# A nanobody against a CENP-V/GFA domain protein

The surface covered by this nanobody was a patch of strands and loops, mixing hydrophobic, polar and charged side chains, on a CENP-V/GFA domain-containing protein from Rhodospirillales. Every structure and outcome described here was computed rather than measured.

Target sequence: MKLLRSRLKMTTKGKCLCGAIEVTSDEKPDQIIACYCESCQKACGGGASFNIIKTDEGARLSKGETKIYNDTADSGNSLERHFCGMCGSPIFSVTTAYPGLKIWKAGLFSDIDGLEVITNIWCDSAPSWSTINHSIPSHGKSRQ

Starting nanobody: EVQLVESGGGLVQAGGSLRLSCVASGIFTFSVLLAWYRQPPGNERDWVATIDRSTTSYADSVKGRFTVSRDNAKNTLYLQMNSLEPEDTATYYCWDLKYMIWGQGTLVTVSS

Residues were numbered sequentially along each chain, without an antibody numbering scheme. Each variant was made from the current lead, the best design up to that point, by mutating the nanobody's complementarity-determining regions (CDRs).

## 1. Glutamate in place of Ile101

Glutamate in place of Ile101, in CDR3, was predicted to be tolerated. Neither side chain made steady contact with the target, so the new charge apparently had little to attract or repel. The starting design remained the lead.

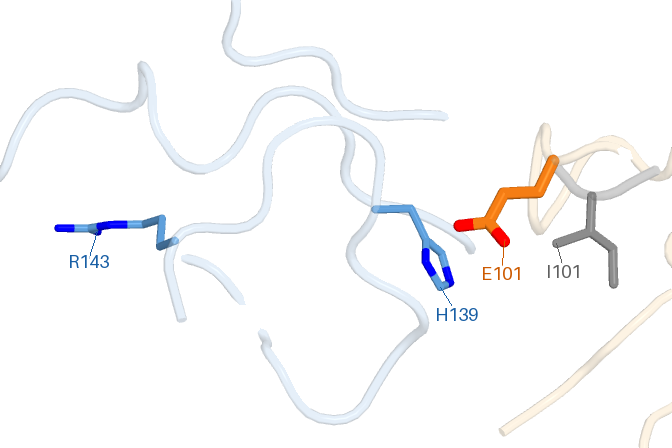
Glutamate (new, orange) in place of Ile101 (old, gray), with target residues His139 and Arg143 (blue). The close-ups each come from a single predicted structure, whose polar contacts are dashed; the description keeps to bonds found in a majority of the models.

## 2. Mutations at 57, 58 and 97

Glycine in place of Ser57 and aspartate in place of Tyr58, in CDR2, together with aspartate in place of Leu97, in CDR3, underperformed in silico and were dropped. Ser57 had rested against target Glu57 and Leu97 against target Ile53, while Tyr58 had no steady partner. A carboxylate facing isoleucine could be costly to bury, but the variant could not be placed reliably on the target, leaving the cause uncertain.

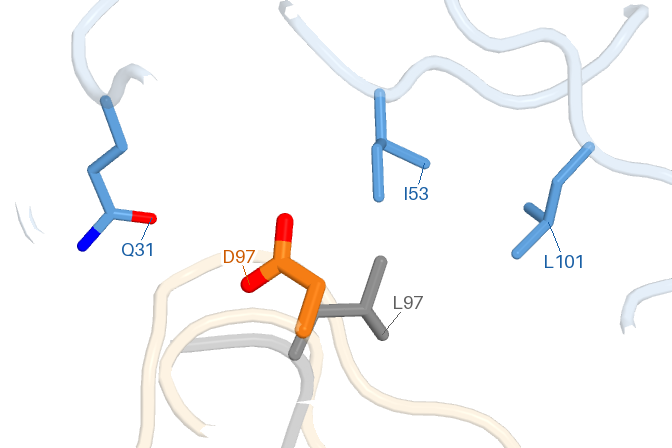
Aspartate in place of Leu97, with target Gln31, Ile53 and Leu101.

## 3. Serine in place of Val32

With serine in place of Val32, in CDR1, the modelled interface improved. Valine had only grazed target Asp30 and Gln31, whereas serine hydrogen-bonded to both, suggesting that a small hydroxyl suited this polar patch. Binder Arg53 also gained a hydrogen bond to the backbone of target Lys28, and binder Ser54 one to target Glu27. This variant became the current lead.

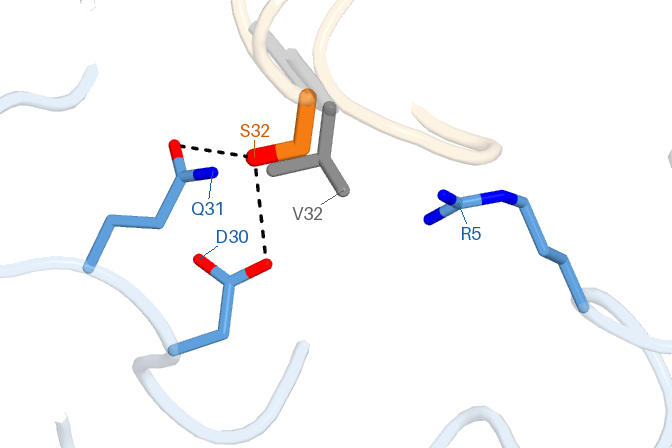
Serine in place of Val32, with target Asp30 and Gln31.

## 4. Leucine in place of Asp52

Leucine in place of Asp52, in CDR2, was predicted to be damaging and was not kept. Aspartate had formed a salt bridge with target Lys54, despite lying near the like charges of target Glu27 and Asp30. Leucine merely lay against the lysine, and neighboring binder Arg53 lost its hydrogen bond to the target backbone. Disturbing this polar network may have cost more than relieving the repulsion gained.

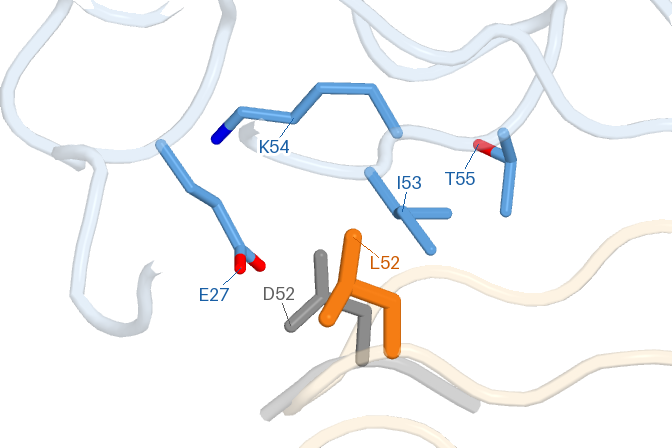
Leucine in place of Asp52, with target Glu27, Ile53, Lys54 and Thr55.

## 5. Asparagine in place of Thr55

Asparagine in place of the binder's Thr55, in CDR2, left the modelled interface about as good as before. Threonine had brushed target Lys9, Glu27 and Glu57, and asparagine was similarly peripheral beside target Asp26 and Gly58. The salt bridge from binder Asp52 to target Lys54 disappeared without evident penalty, which suggested that this bond alone did not explain the aspartate's value. The lead was unchanged.

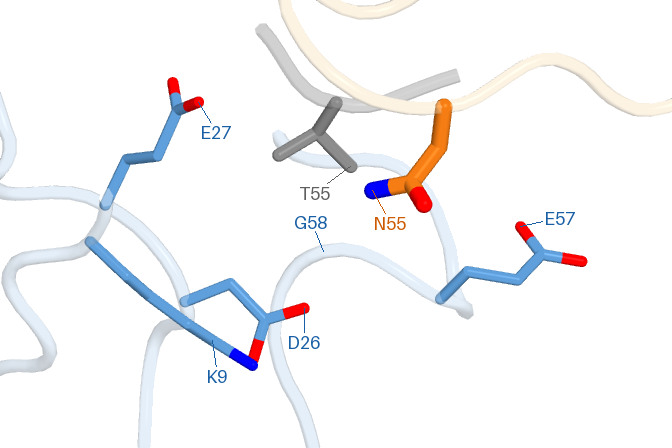
Asparagine in place of binder Thr55, with target Asp26, Glu27, Glu57 and Gly58.

## 6. Methionine in place of Leu33

The variant with methionine in place of Leu33, in CDR1, outperformed the current lead in silico and replaced it. Both side chains packed against target Ile53, while binder Tyr37 lost its contact with target Tyr98. The longer, more flexible methionine may have fitted the hydrophobic surface better, although the contacts themselves did not explain the gain.

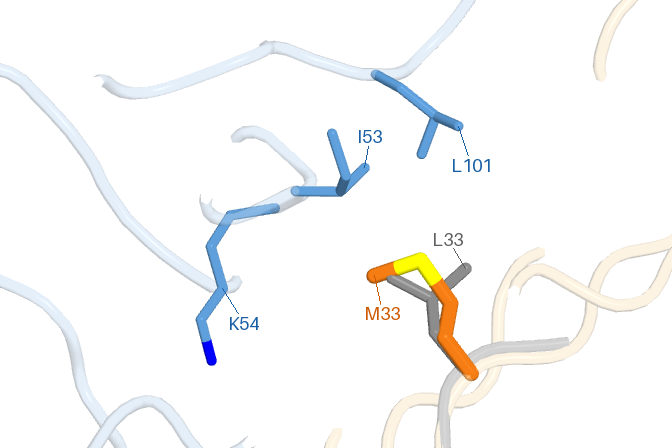
Methionine in place of Leu33, with target Ile53, Lys54 and Leu101.

## 7. Mutations at 32, 97 and 99

Threonine in place of Ser32, in CDR1, was combined with tyrosine in place of Leu97 and asparagine in place of Tyr99, in CDR3. The modelled interface deteriorated sharply, and the lead stood.

Threonine kept the hydrogen bond to target Gln31 but not that to Asp30. Leucine had covered target Ile33 and Ile53, whereas the bulkier tyrosine met target Tyr98 and Leu101. Asparagine gave up the packing against target Pro137. Framework residues Tyr37 and Trp47 also lost packing on target Pro99 and Gly100, respectively, suggesting a wider shift that could not be assigned to any one mutation.

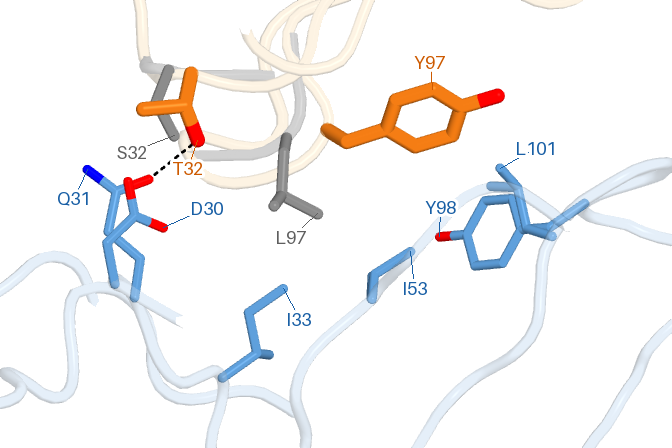
Tyrosine in place of Leu97 and threonine in place of Ser32, with target Asp30, Gln31, Ile33, Ile53, Tyr98 and Leu101.

## 8. Mutations at 31, 33 and 52

Lysine in place of Ser31 and tryptophan in place of Met33, in CDR1, with glycine in place of Asp52, in CDR2, were predicted to be severely damaging. None was retained. In the lead, Ser31 had skimmed target Gln31, Met33 had touched target Ile53, and Asp52 had paired with target Lys54. Crowding by the indole ring and loss of the charged group were both plausible causes, but no dependable model of the complex emerged to distinguish them.

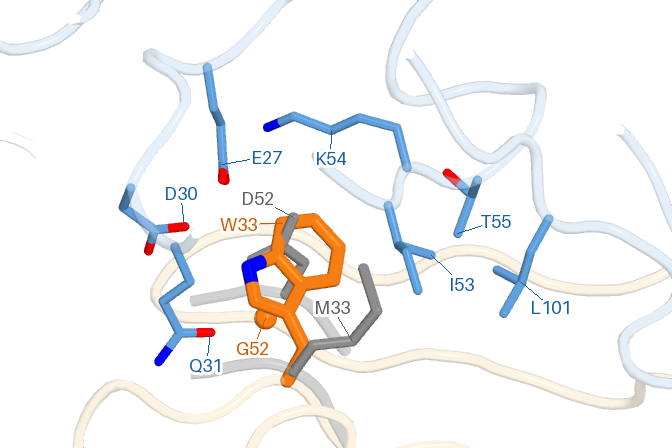
Tryptophan in place of Met33 and glycine in place of Asp52, with target residues including Ile53, Lys54 and Leu101.

## 9. Mutations at 29, 34 and 53

Aspartate in place of Thr29 and asparagine in place of Leu34, in CDR1, with lysine in place of Arg53, in CDR2, were predicted to be advantageous. All three passed into the current lead.

Positions 29 and 34 had no steady target contact before or after. Lysine preserved arginine's salt bridge to target Asp30, its packing on target Glu27 and its hydrogen bond to the backbone of target Lys28. It lost the salt bridge to Glu27 but escaped the nearby positive charge of target Lys54. Meanwhile, binder Ser32 lost both hydrogen bonds, the backbone of binder Ser31 bonded to target Gln31, and binder Met33 reached target Leu101. Reduced repulsion or a resettled CDR1 may have helped, but no mutation was tested alone.

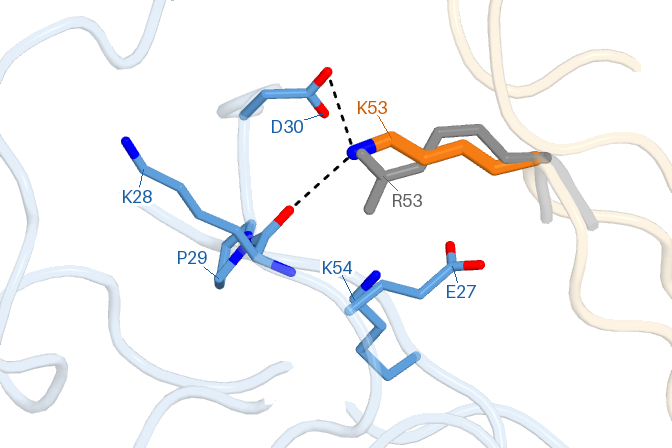
Lysine in place of Arg53, with target Glu27, Lys28, Asp30 and Lys54.

## 10. Methionine in place of Tyr99

Methionine in place of Tyr99, in CDR3, performed about as well as the current lead in silico and was not adopted. It maintained the packing against target Pro137 and added a backbone hydrogen bond to target His139. A flexible nonpolar chain apparently covered the proline as adequately as an aromatic ring.

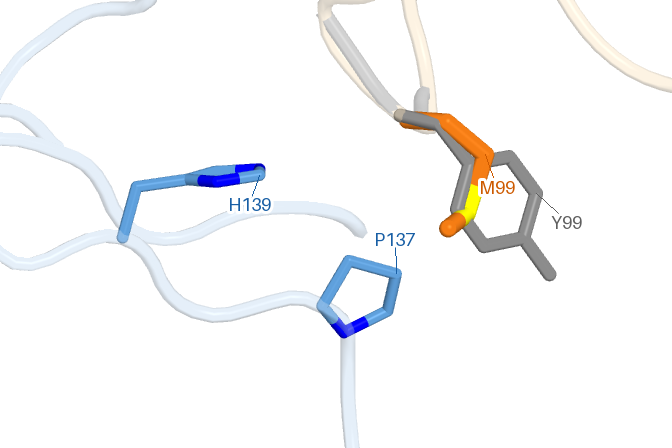
Methionine in place of Tyr99, with target Pro137 and His139.

## 11. Valine in place of Thr50

Valine in place of Thr50, in CDR2, was predicted to be tolerated, without displacing the lead. The two side chains, nearly identical in shape, both sat against target Thr55. This implied that threonine contributed through its compact, branched form more than through its hydroxyl.

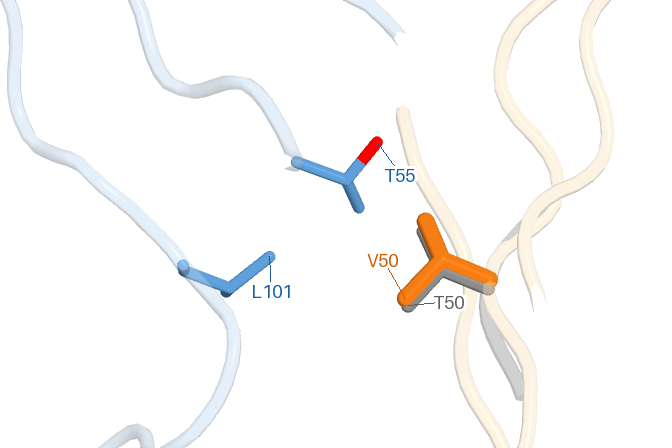
Valine in place of Thr50, with target Thr55 and Leu101.

## 12. Mutations at 50, 55 and 57

A CDR2 variant carrying arginine in place of Thr50, histidine in place of Thr55 and methionine in place of Ser57 underperformed heavily in silico and was discarded. Arginine still touched target Thr55 and gained a salt bridge to target Glu27, against which histidine also packed. Methionine lay on target Glu57 and Gly58 but lacked serine's hydrogen bonds to target Thr55 and Glu57.

In the framework, Tyr37 lost its hydrogen bond to the backbone of target Pro99, and Trp47 came away from target Pro99 and Gly100. Together, the larger side chains may have pried the surfaces apart there, outweighing their new contacts.

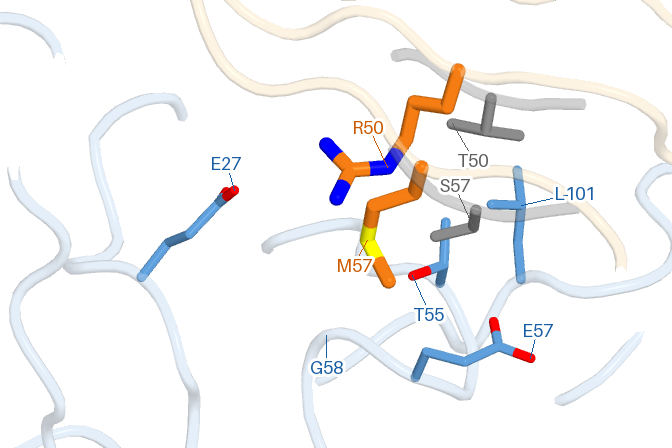
Methionine in place of Ser57 and arginine in place of Thr50, with target Glu27, Thr55, Glu57 and Gly58.

## 13. Proline in place of Ser32

With proline in place of Ser32, in CDR1, the modelled interface deteriorated, so serine stayed. In the current lead, serine made only glancing contact with target Gln31 and Ile118. Proline packed against that glutamine, but the backbone hydrogen bond to it from binder Ser31 was lost. The rigid ring may have restricted the loop conformation that supported this bond.

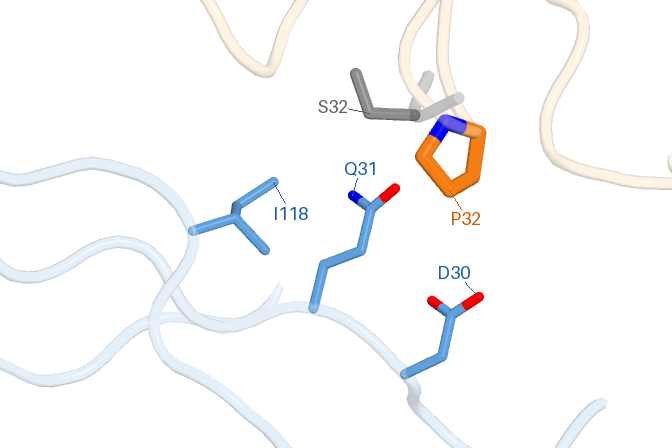
Proline in place of Ser32, with target Asp30, Gln31 and Ile118.

## 14. Mutations at 29, 54 and 100

Threonine in place of Asp29 (CDR1), glycine in place of Ser54 (CDR2) and phenylalanine in place of Met100 (CDR3) were together predicted to be strongly damaging, leaving the lead as it was. Position 29 still lacked a steady partner, while glycine forfeited serine's hydrogen bonding to target Glu27. Methionine had spanned target Thr119, Ile121 and Arg143; phenylalanine kept only the isoleucine and picked up target Tyr98. Binder Ser31, Met33 and Lys53 also lost contacts. The disruption thus appeared to involve every CDR, and its source could not be isolated.

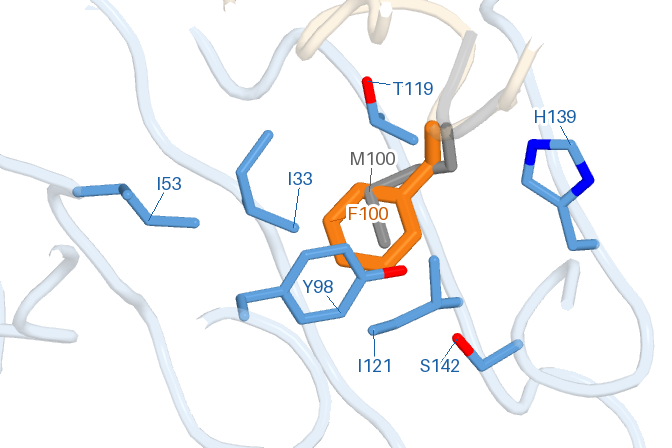
Phenylalanine in place of Met100, with target residues including Tyr98, Thr119 and Ile121.

## 15. Serine in place of Leu97

Serine in place of Leu97, in CDR3, underperformed by a wide margin in silico and was set aside. Leucine had nestled against target Ile33 and Ile53, whereas the short, polar serine scarcely reached the target. Binder Met33 also lost contact with target Leu101. As a lone mutation, this gave direct support to the inference that the isoleucine patch needed a sizeable aliphatic partner, consistent with the earlier variants containing aspartate or tyrosine here.

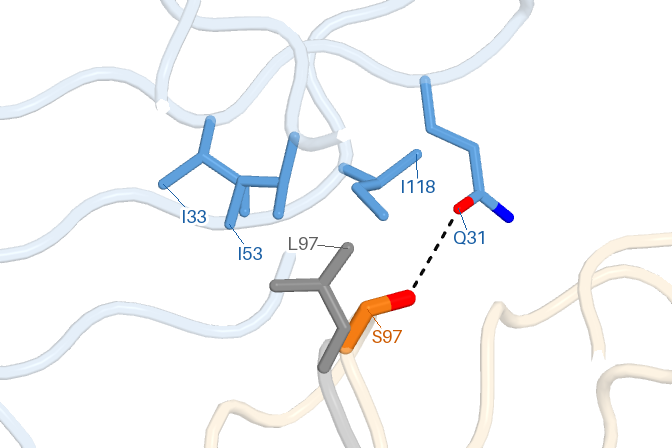
Serine in place of Leu97, with target Gln31, Ile33, Ile53 and Ile118.

## 16. Aspartate in place of Thr50

When CDR2 carried aspartate in place of Thr50, the modelled interface deteriorated greatly, and threonine was retained. Its packing against target Thr55 gave way to faint contacts with that residue and target Leu101, and binder Trp47 separated from target Pro99. Since valine had been tolerated, the likely difficulty was a strongly hydrated charge in a site suited to compact, neutral groups.

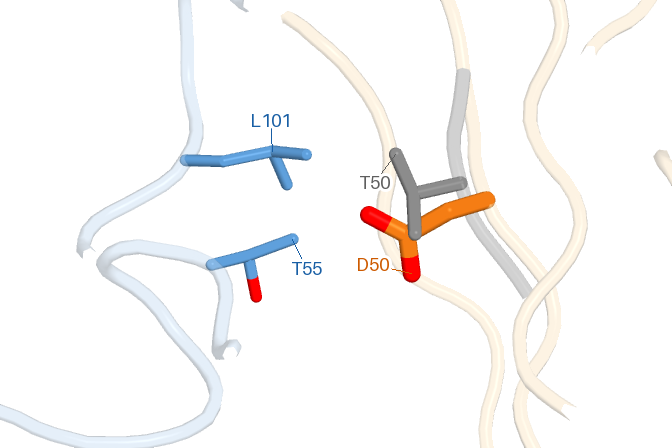
Aspartate in place of Thr50, with target Thr55 and Leu101.

## What the predictions favored

The best design was variant 9, which far outperformed the starting nanobody in silico. It carried aspartate in place of Thr29, serine in place of Val32, methionine in place of Leu33, asparagine in place of Leu34 and lysine in place of Arg53.

Final nanobody: EVQLVESGGGLVQAGGSLRLSCVASGIFDFSSMNAWYRQPPGNERDWVATIDKSTTSYADSVKGRFTVSRDNAKNTLYLQMNSLEPEDTATYYCWDLKYMIWGQGTLVTVSS

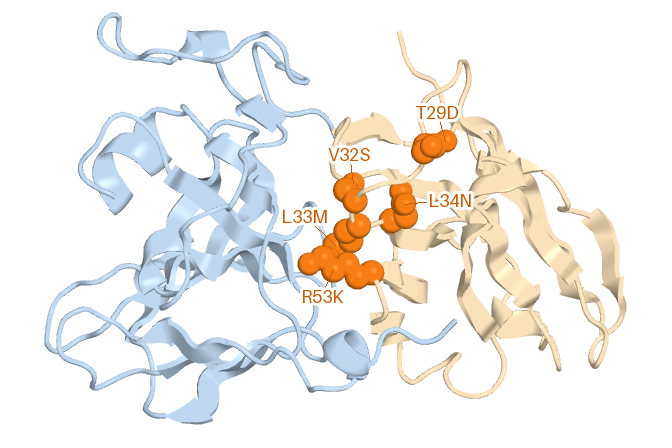
The final complex, with the target in pale blue, the binder in pale orange and side chains that differ from the start as orange spheres.

The predictions favored aliphatic side chains over the target's hydrophobic patch: binder Leu97 on target Ile33 and Ile53, and binder Met33 on target Ile53 and Leu101. Alongside, the binder's aromatic Tyr37, Trp47, Trp95 and Trp102, none of them mutated, held the target loop from Tyr98 to Leu101. In CDR3, Lys98 and Met100 lay along target Ile118, Thr119 and Ile121, while either tyrosine or methionine at position 99 covered target Pro137.

Toward the charged loops, the preferred binder residues were polar: Asp52 by target Lys54, Lys53 by target Asp30, Ser54 bonded to target Glu27, and Ser57 bonded to target Thr55 and Glu57. Of these, only position 52 was varied alone. Binder position 50 favored a compact, uncharged threonine or valine, and position 32 favored serine over valine or proline.

The clearest things to avoid were a small polar residue at binder position 97 and an acid at 50, followed by leucine at 52 and proline at 32. Combinations that introduced bulky side chains at the interface were also strongly disfavored, even when they formed a new salt bridge.